# Mutating a nanobody against a Desulfovibrio sugar phosphate isomerase/epimerase

The target was a sugar phosphate isomerase/epimerase from Desulfovibrio.

Target sequence: MAAPSFVIPGTVRENCALLRKSFPEVGLLLFETQACLDYGPGDLPGPGEFPELRFHAHLPLDLPWDAGLERIAAILAALLAKVAHLKPWGWVLHPPPPQMDLAKLAQVFARLGVDPADVLLENTREQDLAGIWEQAARAGFSVCLDLGHLLAYDQKDALALPGLWPRTRLLHLNAPGPGGRHESLARLDDQDRATLAAMLARFTPGGVVLLEVFDPARLEESLNVLAQSAGRILEHP

Starting nanobody, numbered sequentially along the chain: QLQLVESGGGLVQAGGSMRLSCAASRNIADFMVGWHRQAPGKQRELVAKIYGDITSYADSVKGRFTISRDNTKNTVYLQMNSLKVEDTAVYYCAALDEVEAKTYWGQGTQVTVSS

Structure prediction before any mutation:
Amino acid sequence: MAAPSFVIPGTVRENCALLRKSFPEVGLLLFETQACLDYGPGDLPGPGEFPELRFHAHLPLDLPWDAGLERIAAILAALLAKVAHLKPWGWVLHPPPPQMDLAKLAQVFARLGVDPADVLLENTREQDLAGIWEQAARAGFSVCLDLGHLLAYDQKDALALPGLWPRTRLLHLNAPGPGGRHESLARLDDQDRATLAAMLARFTPGGVVLLEVFDPARLEESLNVLAQSAGRILEHP
Amino acid sequence: QLQLVESGGGLVQAGGSMRLSCAASRNIADFMVGWHRQAPGKQRELVAKIYGDITSYADSVKGRFTISRDNTKNTVYLQMNSLKVEDTAVYYCAALDEVEAKTYWGQGTQVTVSS
């Protein structure tokens, strides 16, 4: 079970100091490239500061794909170095534009010391995974499935893609809200809660669930809904 | 880009009151906004936050400090009453945008409470 690195108006370090009381893992939200490259001492947890926390990371939403893969590789190298002491096990990536060669992108990650299986492509408004799945699987990428996007953009057909579930290592759980806000799982209706339960039943044991909501109250509500939907998985949040 | 500018700090006698302002360069109605403080040699701590109409406070300031906002002025306030010497710190405004997953910071304003 993981929480996002921003749930109070503070640094990532300050958020981790709060979240470590209730969560074994934090998803580092590296959404804006330059802001993350500018992190200095105290913005992130120090080496060994929170030894019980495990991390994964969400790569930036503003990567300049039109500048070419060598520019992307340079940015990725700098971001990986910035968070290396936190030892992220996985890297969530919004898929690049459809013309990007995913095999070449996988080679970029491999050159940076990142196994493509530790890069998790996420379904988004722009890319539901279905159109790129064969190429992505052949390139060795893994998957992050976002429930809020599945519901908001009518992408449930992606759940039936052949070979998807063995490669799905992370779930982003949230309810879709106005303007693309991430709402508490308490906002899910009965049909959408059934979708959540079906996803949890198919999700590989040992996979990580991120409650992708951005305040402590929505985190607590979502934990309660998740415990009801999982039944035997979460007895106490 | 968002810029935050704190104002209203200064010297105040113990038992006195002071109001800090955090002016934003654009609309922050959908942001979670907080006030942190950092005393010399101490870690920075969140003392108050506001999200929509929901407020919360650190135990050390409950009943003495009030956070509020005026969205027409893009401004968040911290009213500090019954000030104590231990409230002496640099006070920082912070605003979190969940869409960007980024916290913006002001440069801080010094509050000094004399005995």
């Amino acid at each position: 079970m993981a929480a996002p690195s921003f749930v109070i108006p503070g640094t990532v370090r300050e958020n981790c100091a709060l979240l470590r009381k209730s969560f074994p893992e934090v998803g580092l939200l590296l959404f804006e490239t330059q802001a993350c490259l500018d992190y200095g001492p105290g913005d992130l947890p120090g080496p060994g500061e929170f030894p019980e926390l495990r991390f994964h990371a969400h790569l930036p939403l503003d990567l300049p794909w039109d500048a070419g893969l060598e520019r992307i590789a340079a940015i990725l190298a700098a971001l990986l170095a910035k968070v290396a002491h936190l030892k992220p096990w996985g890297w969530v990536l919004h898929p690049p534009p459809p013309q990007m060669d995913l095999a070449k992108l996988a080679q970029v990650f491999a050159r940076l010391g990142v196994d493509p299986a530790d890069v998790l492509l996420e379904n988004t408004r722009e890319q539901d995974l279905a159109g790129i799945w064969e190429q992505a699987a052949r390139a060795g990428f893994s998957v992050c499935l976002d429930l809020g996007h599945l519901l908001a953009y009518d992408q449930k057909d992606a759940l039936a893609l052949p070979g998807l579930w063995p490669r799905t290592r992370l779930l982003h759980l949230n309810a879709p809200g106005p303007g693309g806000r991430h709402e508490s799982l308490a906002r899910l209706d009965d049909q959408d809660r059934a979708t959540l339960a079906a996803m949890l039943a198919r999700f590989t044991p040992g996979g990580v669930v991120l409650l992708e909501v951005f305040d402590p109250a929505r985190l607590e509500e979502s934990l309660n809904v998740l415990a009801q939907s999982a039944g035997r998985i979460l007895e106490h949040p | 880009q968002l810029q935050l500018v704190e104002s209203g700090g200064g010297l105040v006698q113990a038992g006195g009151s002071m109001r800090l302002s955090c002016a934003a360069s654009r609309n922050i109605a959908d942001f979670m906004v907080g006030w942190h403080r950092q005393a010399p040699g101490k870690q920075r701590e969140l003392v108050a936050k506001i999200y929509g109409d929901i407020t919360s406070y650190a135990d050390s300031v409950k009943g003495r400090f009030t956070i509020s906002r005026d969205n027409t002025k893009n401004t968040v306030y911290l009213q500090m009453n019954s000030l104590k010497v231990e409230d002496t710190a640099v006070y920082y405004c912070a605003a979190l945008d969940e869409v960007e997953a980024k916290t913006y910071w002001g440069q801080g304003t010094q509050v000094t409470v004399s005995s």

All structures and binding outcomes here are model predictions, and experiments might show something different.

## Trial 1

Relative to the starting design, the first template, mutating threonine 103 to histidine in CDR3 was predicted to strongly disfavor complex formation. Thr103 had rested against target Pro9 and Gly10 and hydrogen-bonded to the Gly10 backbone. With histidine, the nanobody could not be placed reliably, perhaps because a ring was too bulky so close to the target's main chain.

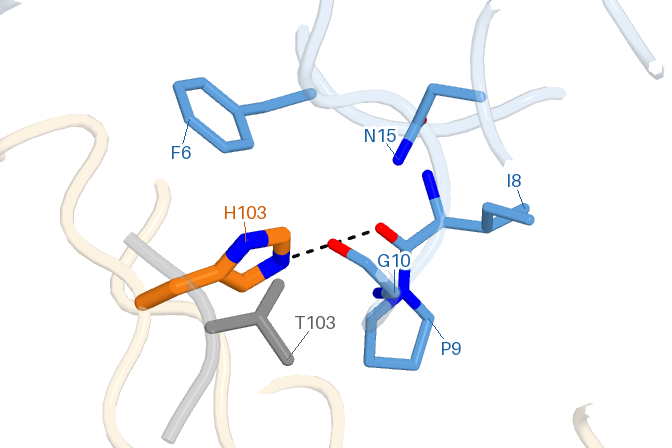
Threonine 103 (gray) to histidine (orange), with target residues including Pro9 and Gly10 in blue. In every panel, a dashed line is a polar contact in that particular model; the discussion ignores those that don't recur across predictions.

## Trial 2

Following mutation of alanine 101 to tryptophan in CDR3, the modelled complex was much less stable. Ala101 had fitted against target Leu29 and Phe31. Tryptophan kept Phe31 and reached target Phe6 and Phe214, but the nanobody shifted and its Thr103 lost contact with target Pro9. This hydrophobic patch apparently could not take so large a ring without disturbing the fit nearby.

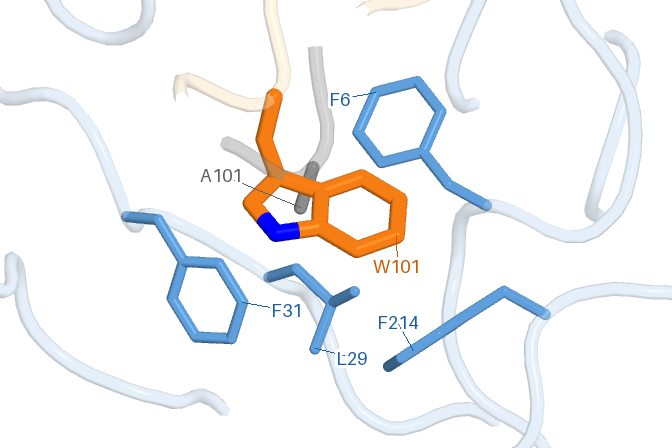
Alanine 101 to tryptophan, with target Phe6, Leu29, Phe31 and Phe214.

## Trial 3

By the model's reckoning, mutating valine 99 to lysine in CDR3 gave a stronger binder, which became the template. Valine had only grazed target Phe31, and lysine brushed both Phe31 and Glu32. A positive charge near that glutamate may have helped, though no salt bridge appeared and such light contacts left the reason uncertain.

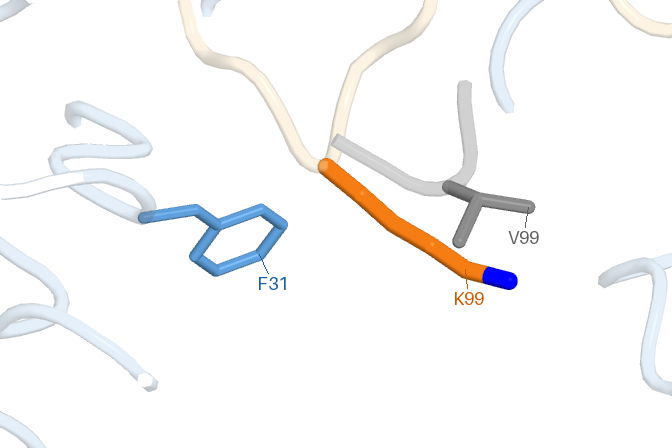
Valine 99 to lysine, with target Phe31.

## Trial 4

Relative to the template, isoleucine 54 to leucine in CDR2 plus threonine 103 to valine in CDR3 was predicted to favor complex formation, and both were carried forward. Leu54 kept isoleucine's contact with target Arg218 and added Asp215. Val103 gave up threonine's hydrogen bond and lay against target Gly10 and Thr11 instead of Pro9 and Gly10.

Elsewhere, binder Glu98 gained target Phe6, while binder Trp105 lost target Gly10. Neither mutation could be credited alone, but valine, being close to threonine in shape, appeared to fit.

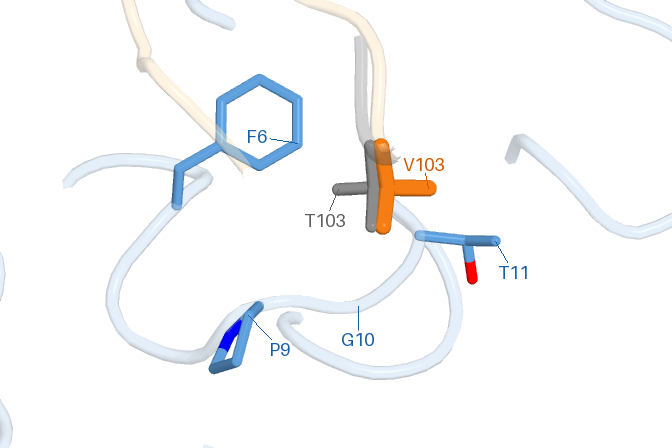
Threonine 103 to valine, with target Phe6, Pro9, Gly10 and Thr11.

## Trial 5

Following mutation of valine 103 to phenylalanine, the predicted complex was far less stable. Valine had sat against target Gly10 and Thr11, whereas the phenylalanine variant had no trustworthy placement. Together with the histidine result, this suggested too little room for a ring.

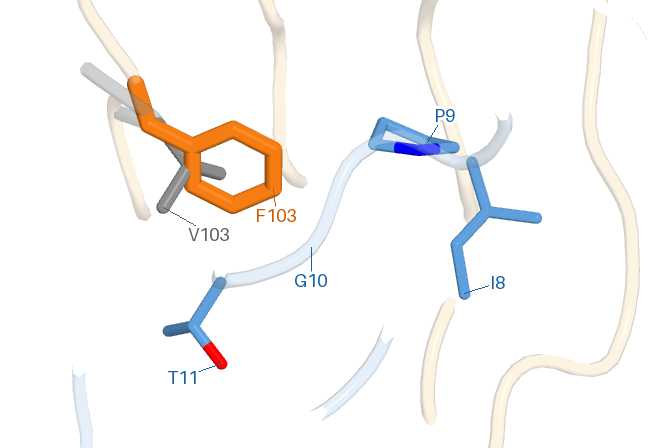
Valine 103 to phenylalanine, overlaid on the template's pose, with target Ile8 through Thr11.

## Trial 6

By the model's reckoning, valine 33 to leucine with glycine 34 to methionine made a much weaker binder than the template. Both CDR1 residues had only skimmed target Pro9, and the variant found no convincing orientation. The added bulk may have crowded that proline or disturbed the nanobody's own packing, but the contacts did not settle it.

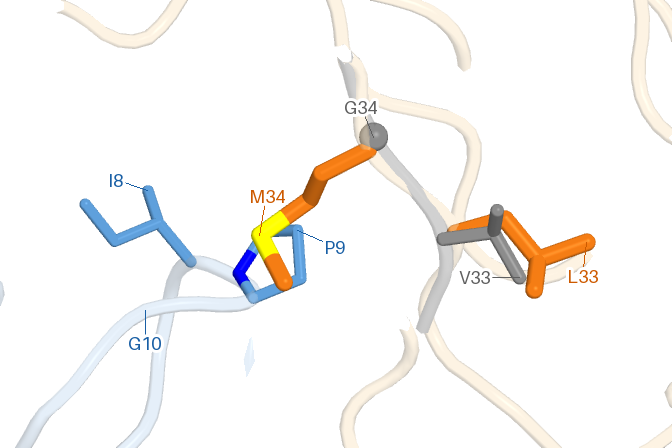
Valine 33 to leucine and glycine 34 to methionine, overlaid on the template's pose, with target Ile8, Pro9 and Gly10.

## Trial 7

Relative to the template, methionine 32 to leucine in CDR1 was predicted to strongly disfavor complex formation. Methionine had spanned target Val7, Ile8, Pro9 and Phe214, while leucine reached only Ile8 and Pro9. Binder Lys49 lost its hydrogen bonds to the target backbone at Val7 and Phe214 and picked up Pro216. Binder Tyr51 moved from target Phe214 to Arg181 and Arg218. Leucine's branched shape may have fitted poorly where flexible methionine could adapt.

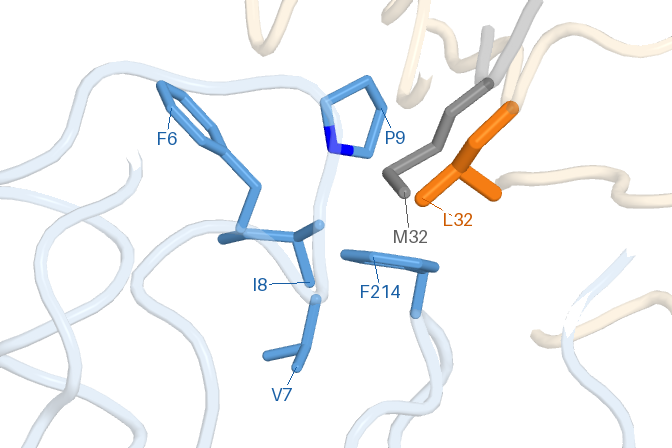
Methionine 32 to leucine, with target Phe6 through Pro9 and Phe214.

## Trial 8

Following leucine 54 to serine, glutamate 100 to threonine, alanine 101 to leucine and valine 103 to threonine, the computed complex was less stable. In CDR2, Ser54 lost leucine's contacts with target Asp215 and Arg218. In CDR3, Thr100 settled against target Glu32, Leu101 traded a backbone hydrogen bond to target Tyr39 for contact with Phe6, Leu29 and Phe31, and Thr103 regained its bond to target Gly10.

Binder Lys49 and Tyr51 also let go of target Phe214. The losses around CDR2 may have outweighed the CDR3 gains, though no mutation was isolated.

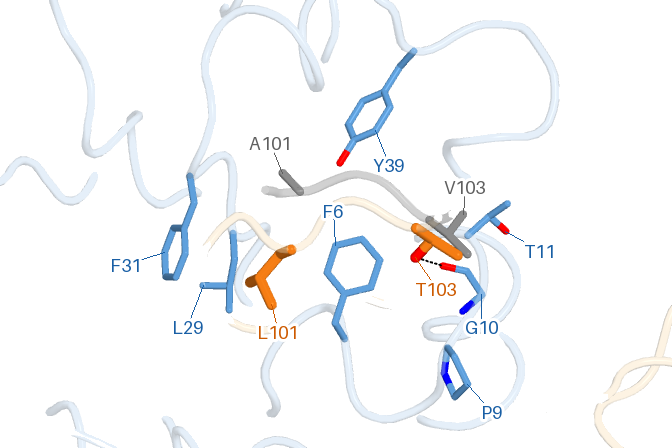
Alanine 101 to leucine and valine 103 to threonine, with target residues including Phe6, Gly10, Leu29, Phe31 and Tyr39.

## Trial 9

By the model's reckoning, the methionine 32 to serine variant bound about as well as the template, which was retained. Serine kept only a glancing contact with target Pro9, and binder Lys49 again lost its bonds to the target backbone. Binder Tyr51, however, gained contact with target Asp215 and a hydrogen bond to Arg218, which may have compensated. Since serine touched less than leucine yet fared better, lost packing alone could not explain trial 7.

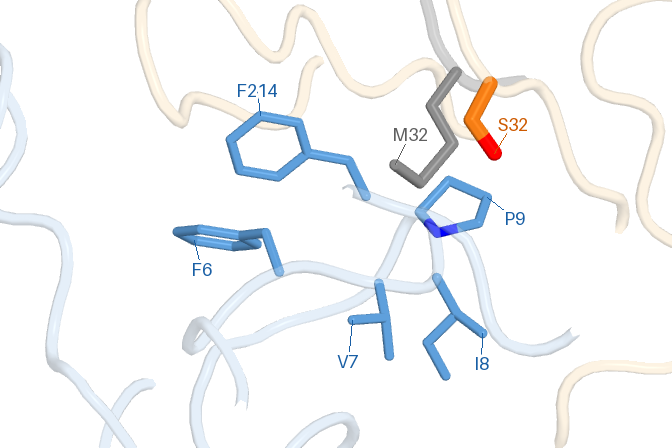
Methionine 32 to serine, with target Phe6 through Pro9 and Phe214.

## Trial 10

Relative to the template, tyrosine 51 to leucine, glutamate 100 to valine, lysine 102 to arginine and valine 103 to threonine were together predicted to favor complex formation. This variant became the template.

In CDR2, Leu51 lay against target Asp215, whereas tyrosine had met Phe214. In CDR3, Val100 replaced a negative charge near target Glu32 with a neutral contact. Lys102 had only brushed target Ala35, but arginine rested on it and formed a salt bridge with Glu32. Thr103 recovered target Pro9 and the hydrogen bond to Gly10.

Binder Glu98 also gained a salt bridge with target Arg218, although binder Lys49 lost its bonds to the target backbone. Better charge matching was a plausible reason for the gain, but the credit belonged to the whole set.

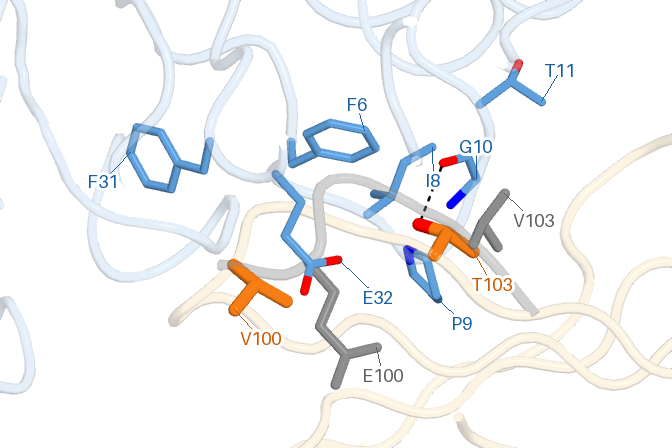
Valine 103 to threonine and glutamate 100 to valine, with target residues including Pro9, Gly10, Phe31 and Glu32.

## Trial 11

Following leucine 51 to tyrosine, glycine 52 to glutamate, valine 100 to threonine and alanine 101 to leucine, the modelled complex was much less stable. Tyr51 met target Arg218 instead of Asp215. Glu52 formed salt bridges with target Arg181 and Arg218, where glycine had made no lasting contact. Thr100 only grazed target Phe31 and Glu32, and Leu101 touched the same residues as alanine.

Meanwhile, binder Glu98 lost its bridge to target Arg218, and binder Leu46 and Thr103 came away from target Pro9. The new salt bridges apparently did not make up for the disrupted contacts.

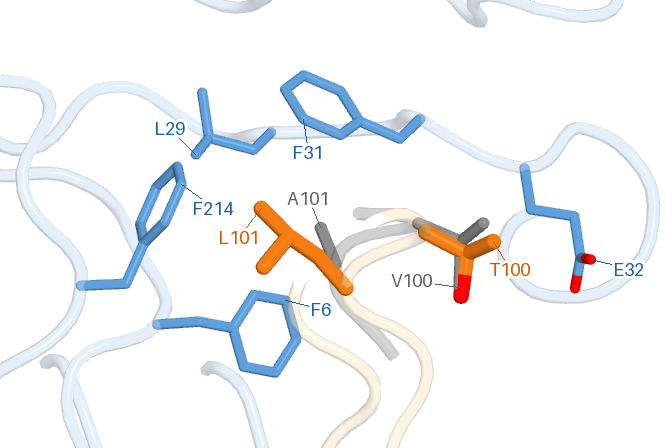
Alanine 101 to leucine and valine 100 to threonine, with target Phe6, Leu29, Phe31, Glu32 and Phe214.

## Trial 12

By the model's reckoning, methionine 32 to arginine with valine 100 to alanine gave a weaker binder than the template. Arg32 gained a salt bridge with target Asp215 and a hydrogen bond to the Phe214 backbone, but lost Val7 and Ile8 and came close to Arg218. Repulsion between the arginines may explain why binder Glu98 lost its bridge to target Arg218. Ala100 still touched target Glu32, though its share in the result was unknown.

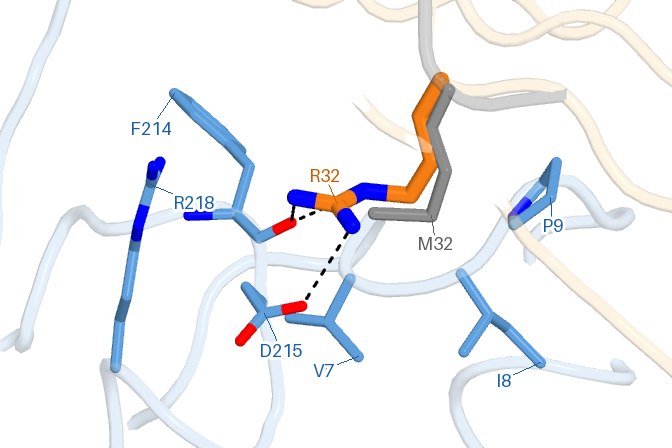
Methionine 32 to arginine, with target Val7 through Pro9, Phe214, Asp215 and Arg218.

## Trial 13

Relative to the template, threonine 103 to phenylalanine was predicted to strongly disfavor complex formation. Threonine had fitted against target Pro9 and hydrogen-bonded to Gly10, and no dependable arrangement emerged for the variant. This echoed trial 5 in a different background, again pointing to a size limit.

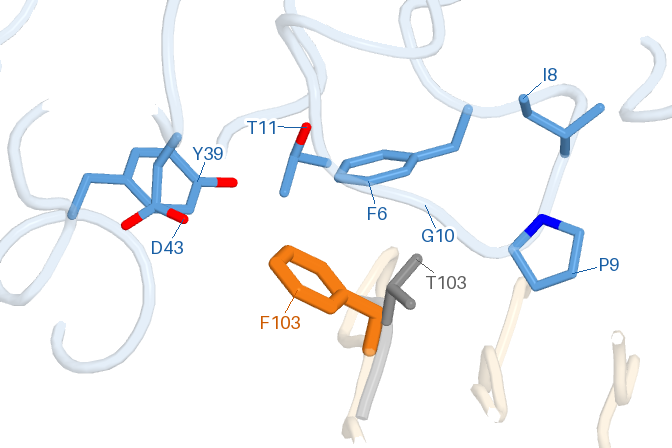
Threonine 103 to phenylalanine, with target residues including Pro9, Gly10, Thr11 and Tyr39.

## Trial 14

Following methionine 32 to tryptophan, leucine 96 to tyrosine, arginine 102 to phenylalanine and threonine 103 to tyrosine, the predicted complex was far less stable. Binder Met32, Leu96 and Thr103 had together covered target Phe6 through Gly10, and Arg102 had paired with target Glu32. The variant could not be positioned with confidence. A ring at 103 might have been enough to cause this, so little could be learned about the other mutations.

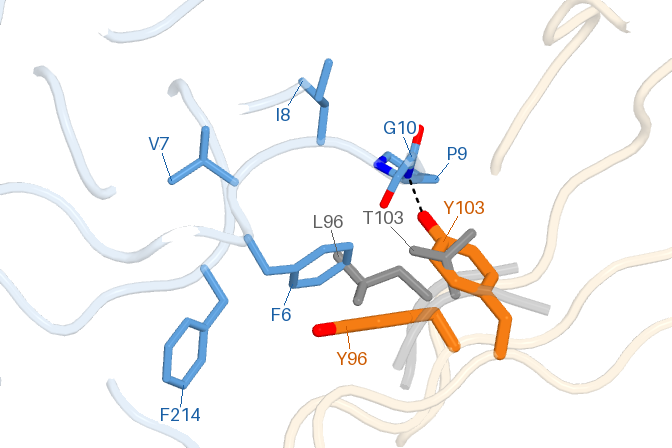
Threonine 103 to tyrosine and leucine 96 to tyrosine, with target Phe6 through Gly10 and Phe214.

## Trial 15

By the model's reckoning, leucine 96 to lysine, lysine 99 to leucine, valine 100 to lysine and arginine 102 to valine, all in CDR3, made a much weaker binder than the template. Lys96 kept leucine's contacts with target Phe6 and Pro9, added Val7 and Ile8, and hydrogen-bonded to the Phe214 backbone. Leu99 stayed peripheral. Lys100 and Val102 both touched target Glu32, but arginine's salt bridge was gone. That loss, and placing a charge among hydrophobic residues at 96, were both plausible costs.

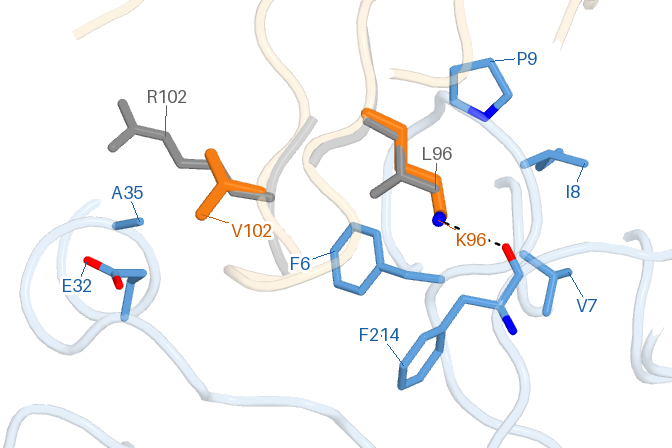
Leucine 96 to lysine and arginine 102 to valine, with target Phe6 through Pro9, Glu32, Ala35 and Phe214.

## Trial 16

Relative to the template, methionine 32 to glutamate with glutamate 98 to glutamine was predicted to strongly disfavor complex formation. Methionine had lain against target Val7, Ile8, Pro9 and Asp215, a hydrophobic and acidic setting likely to resist a negative charge. Glu98 had touched target Phe214 and formed a salt bridge with Arg218, which neutral glutamine could not reproduce. No reliable complex emerged, and either mutation could have been responsible.

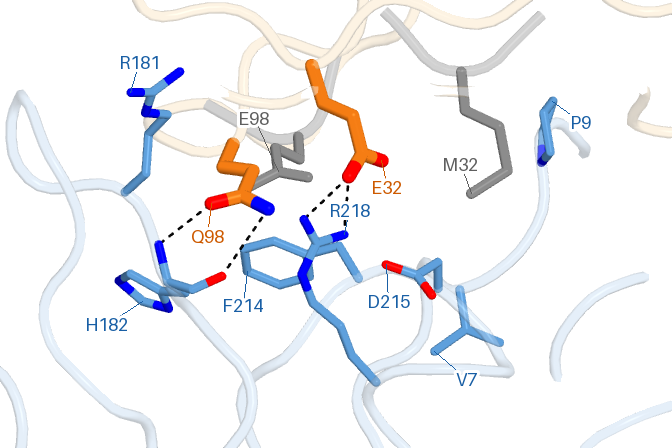
Methionine 32 to glutamate and glutamate 98 to glutamine, with target residues including Val7, Pro9, Phe214, Asp215 and Arg218.

## What this target wants from a binder

The best design came from trial 10 and was predicted to bind far better than the start. It carried tyrosine 51 to leucine, isoleucine 54 to leucine, valine 99 to lysine, glutamate 100 to valine and lysine 102 to arginine.

Final sequence: QLQLVESGGGLVQAGGSMRLSCAASRNIADFMVGWHRQAPGKQRELVAKILGDLTSYADSVKGRFTISRDNTKNTVYLQMNSLKVEDTAVYYCAALDEKVARTYWGQGTQVTVSS

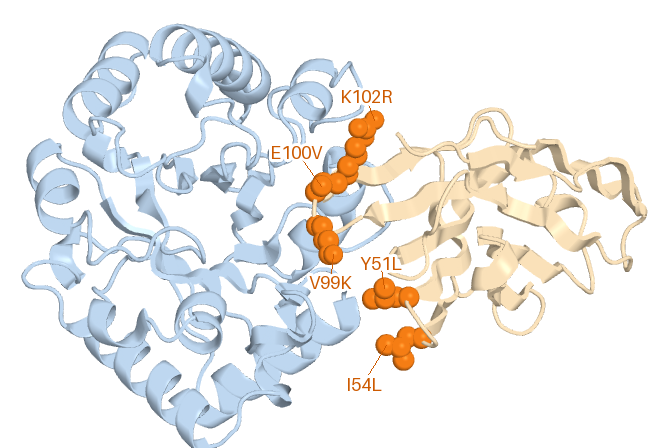
The final complex, with the target in pale blue, the binder in pale orange and side chains that differ from the start as orange spheres.

The predictions favored a close, largely nonpolar fit around target Phe6 through Thr11. Binder Met32, Leu46, Lys49, Ala94, Leu96 and Trp105 supplied the packing, while His36 and Thr103 hydrogen-bonded to the target backbone. Position 103 suited a compact threonine or valine, and 101 suited alanine against target Phe6, Leu29 and Phe31. Binder position 32 accepted methionine or serine, but leucine fared badly.

Around that core, the favored design matched the target's charges, pairing binder Arg44 with target Glu14, binder Glu98 with target Arg218, and binder Arg102 with target Glu32. It also had lysine at 99, a neutral valine at 100, and leucines at 51 and 54. Of the retained mutations, only the one at 99 was tested alone.

The predictions argued most clearly against rings at 103 and tryptophan at 101. More tentatively, since these came in combinations, they disfavored charges at binder positions 32 and 96, extra bulk at 33 and 34, and new contacts gained at the expense of the salt bridges made by Glu98 and Arg102.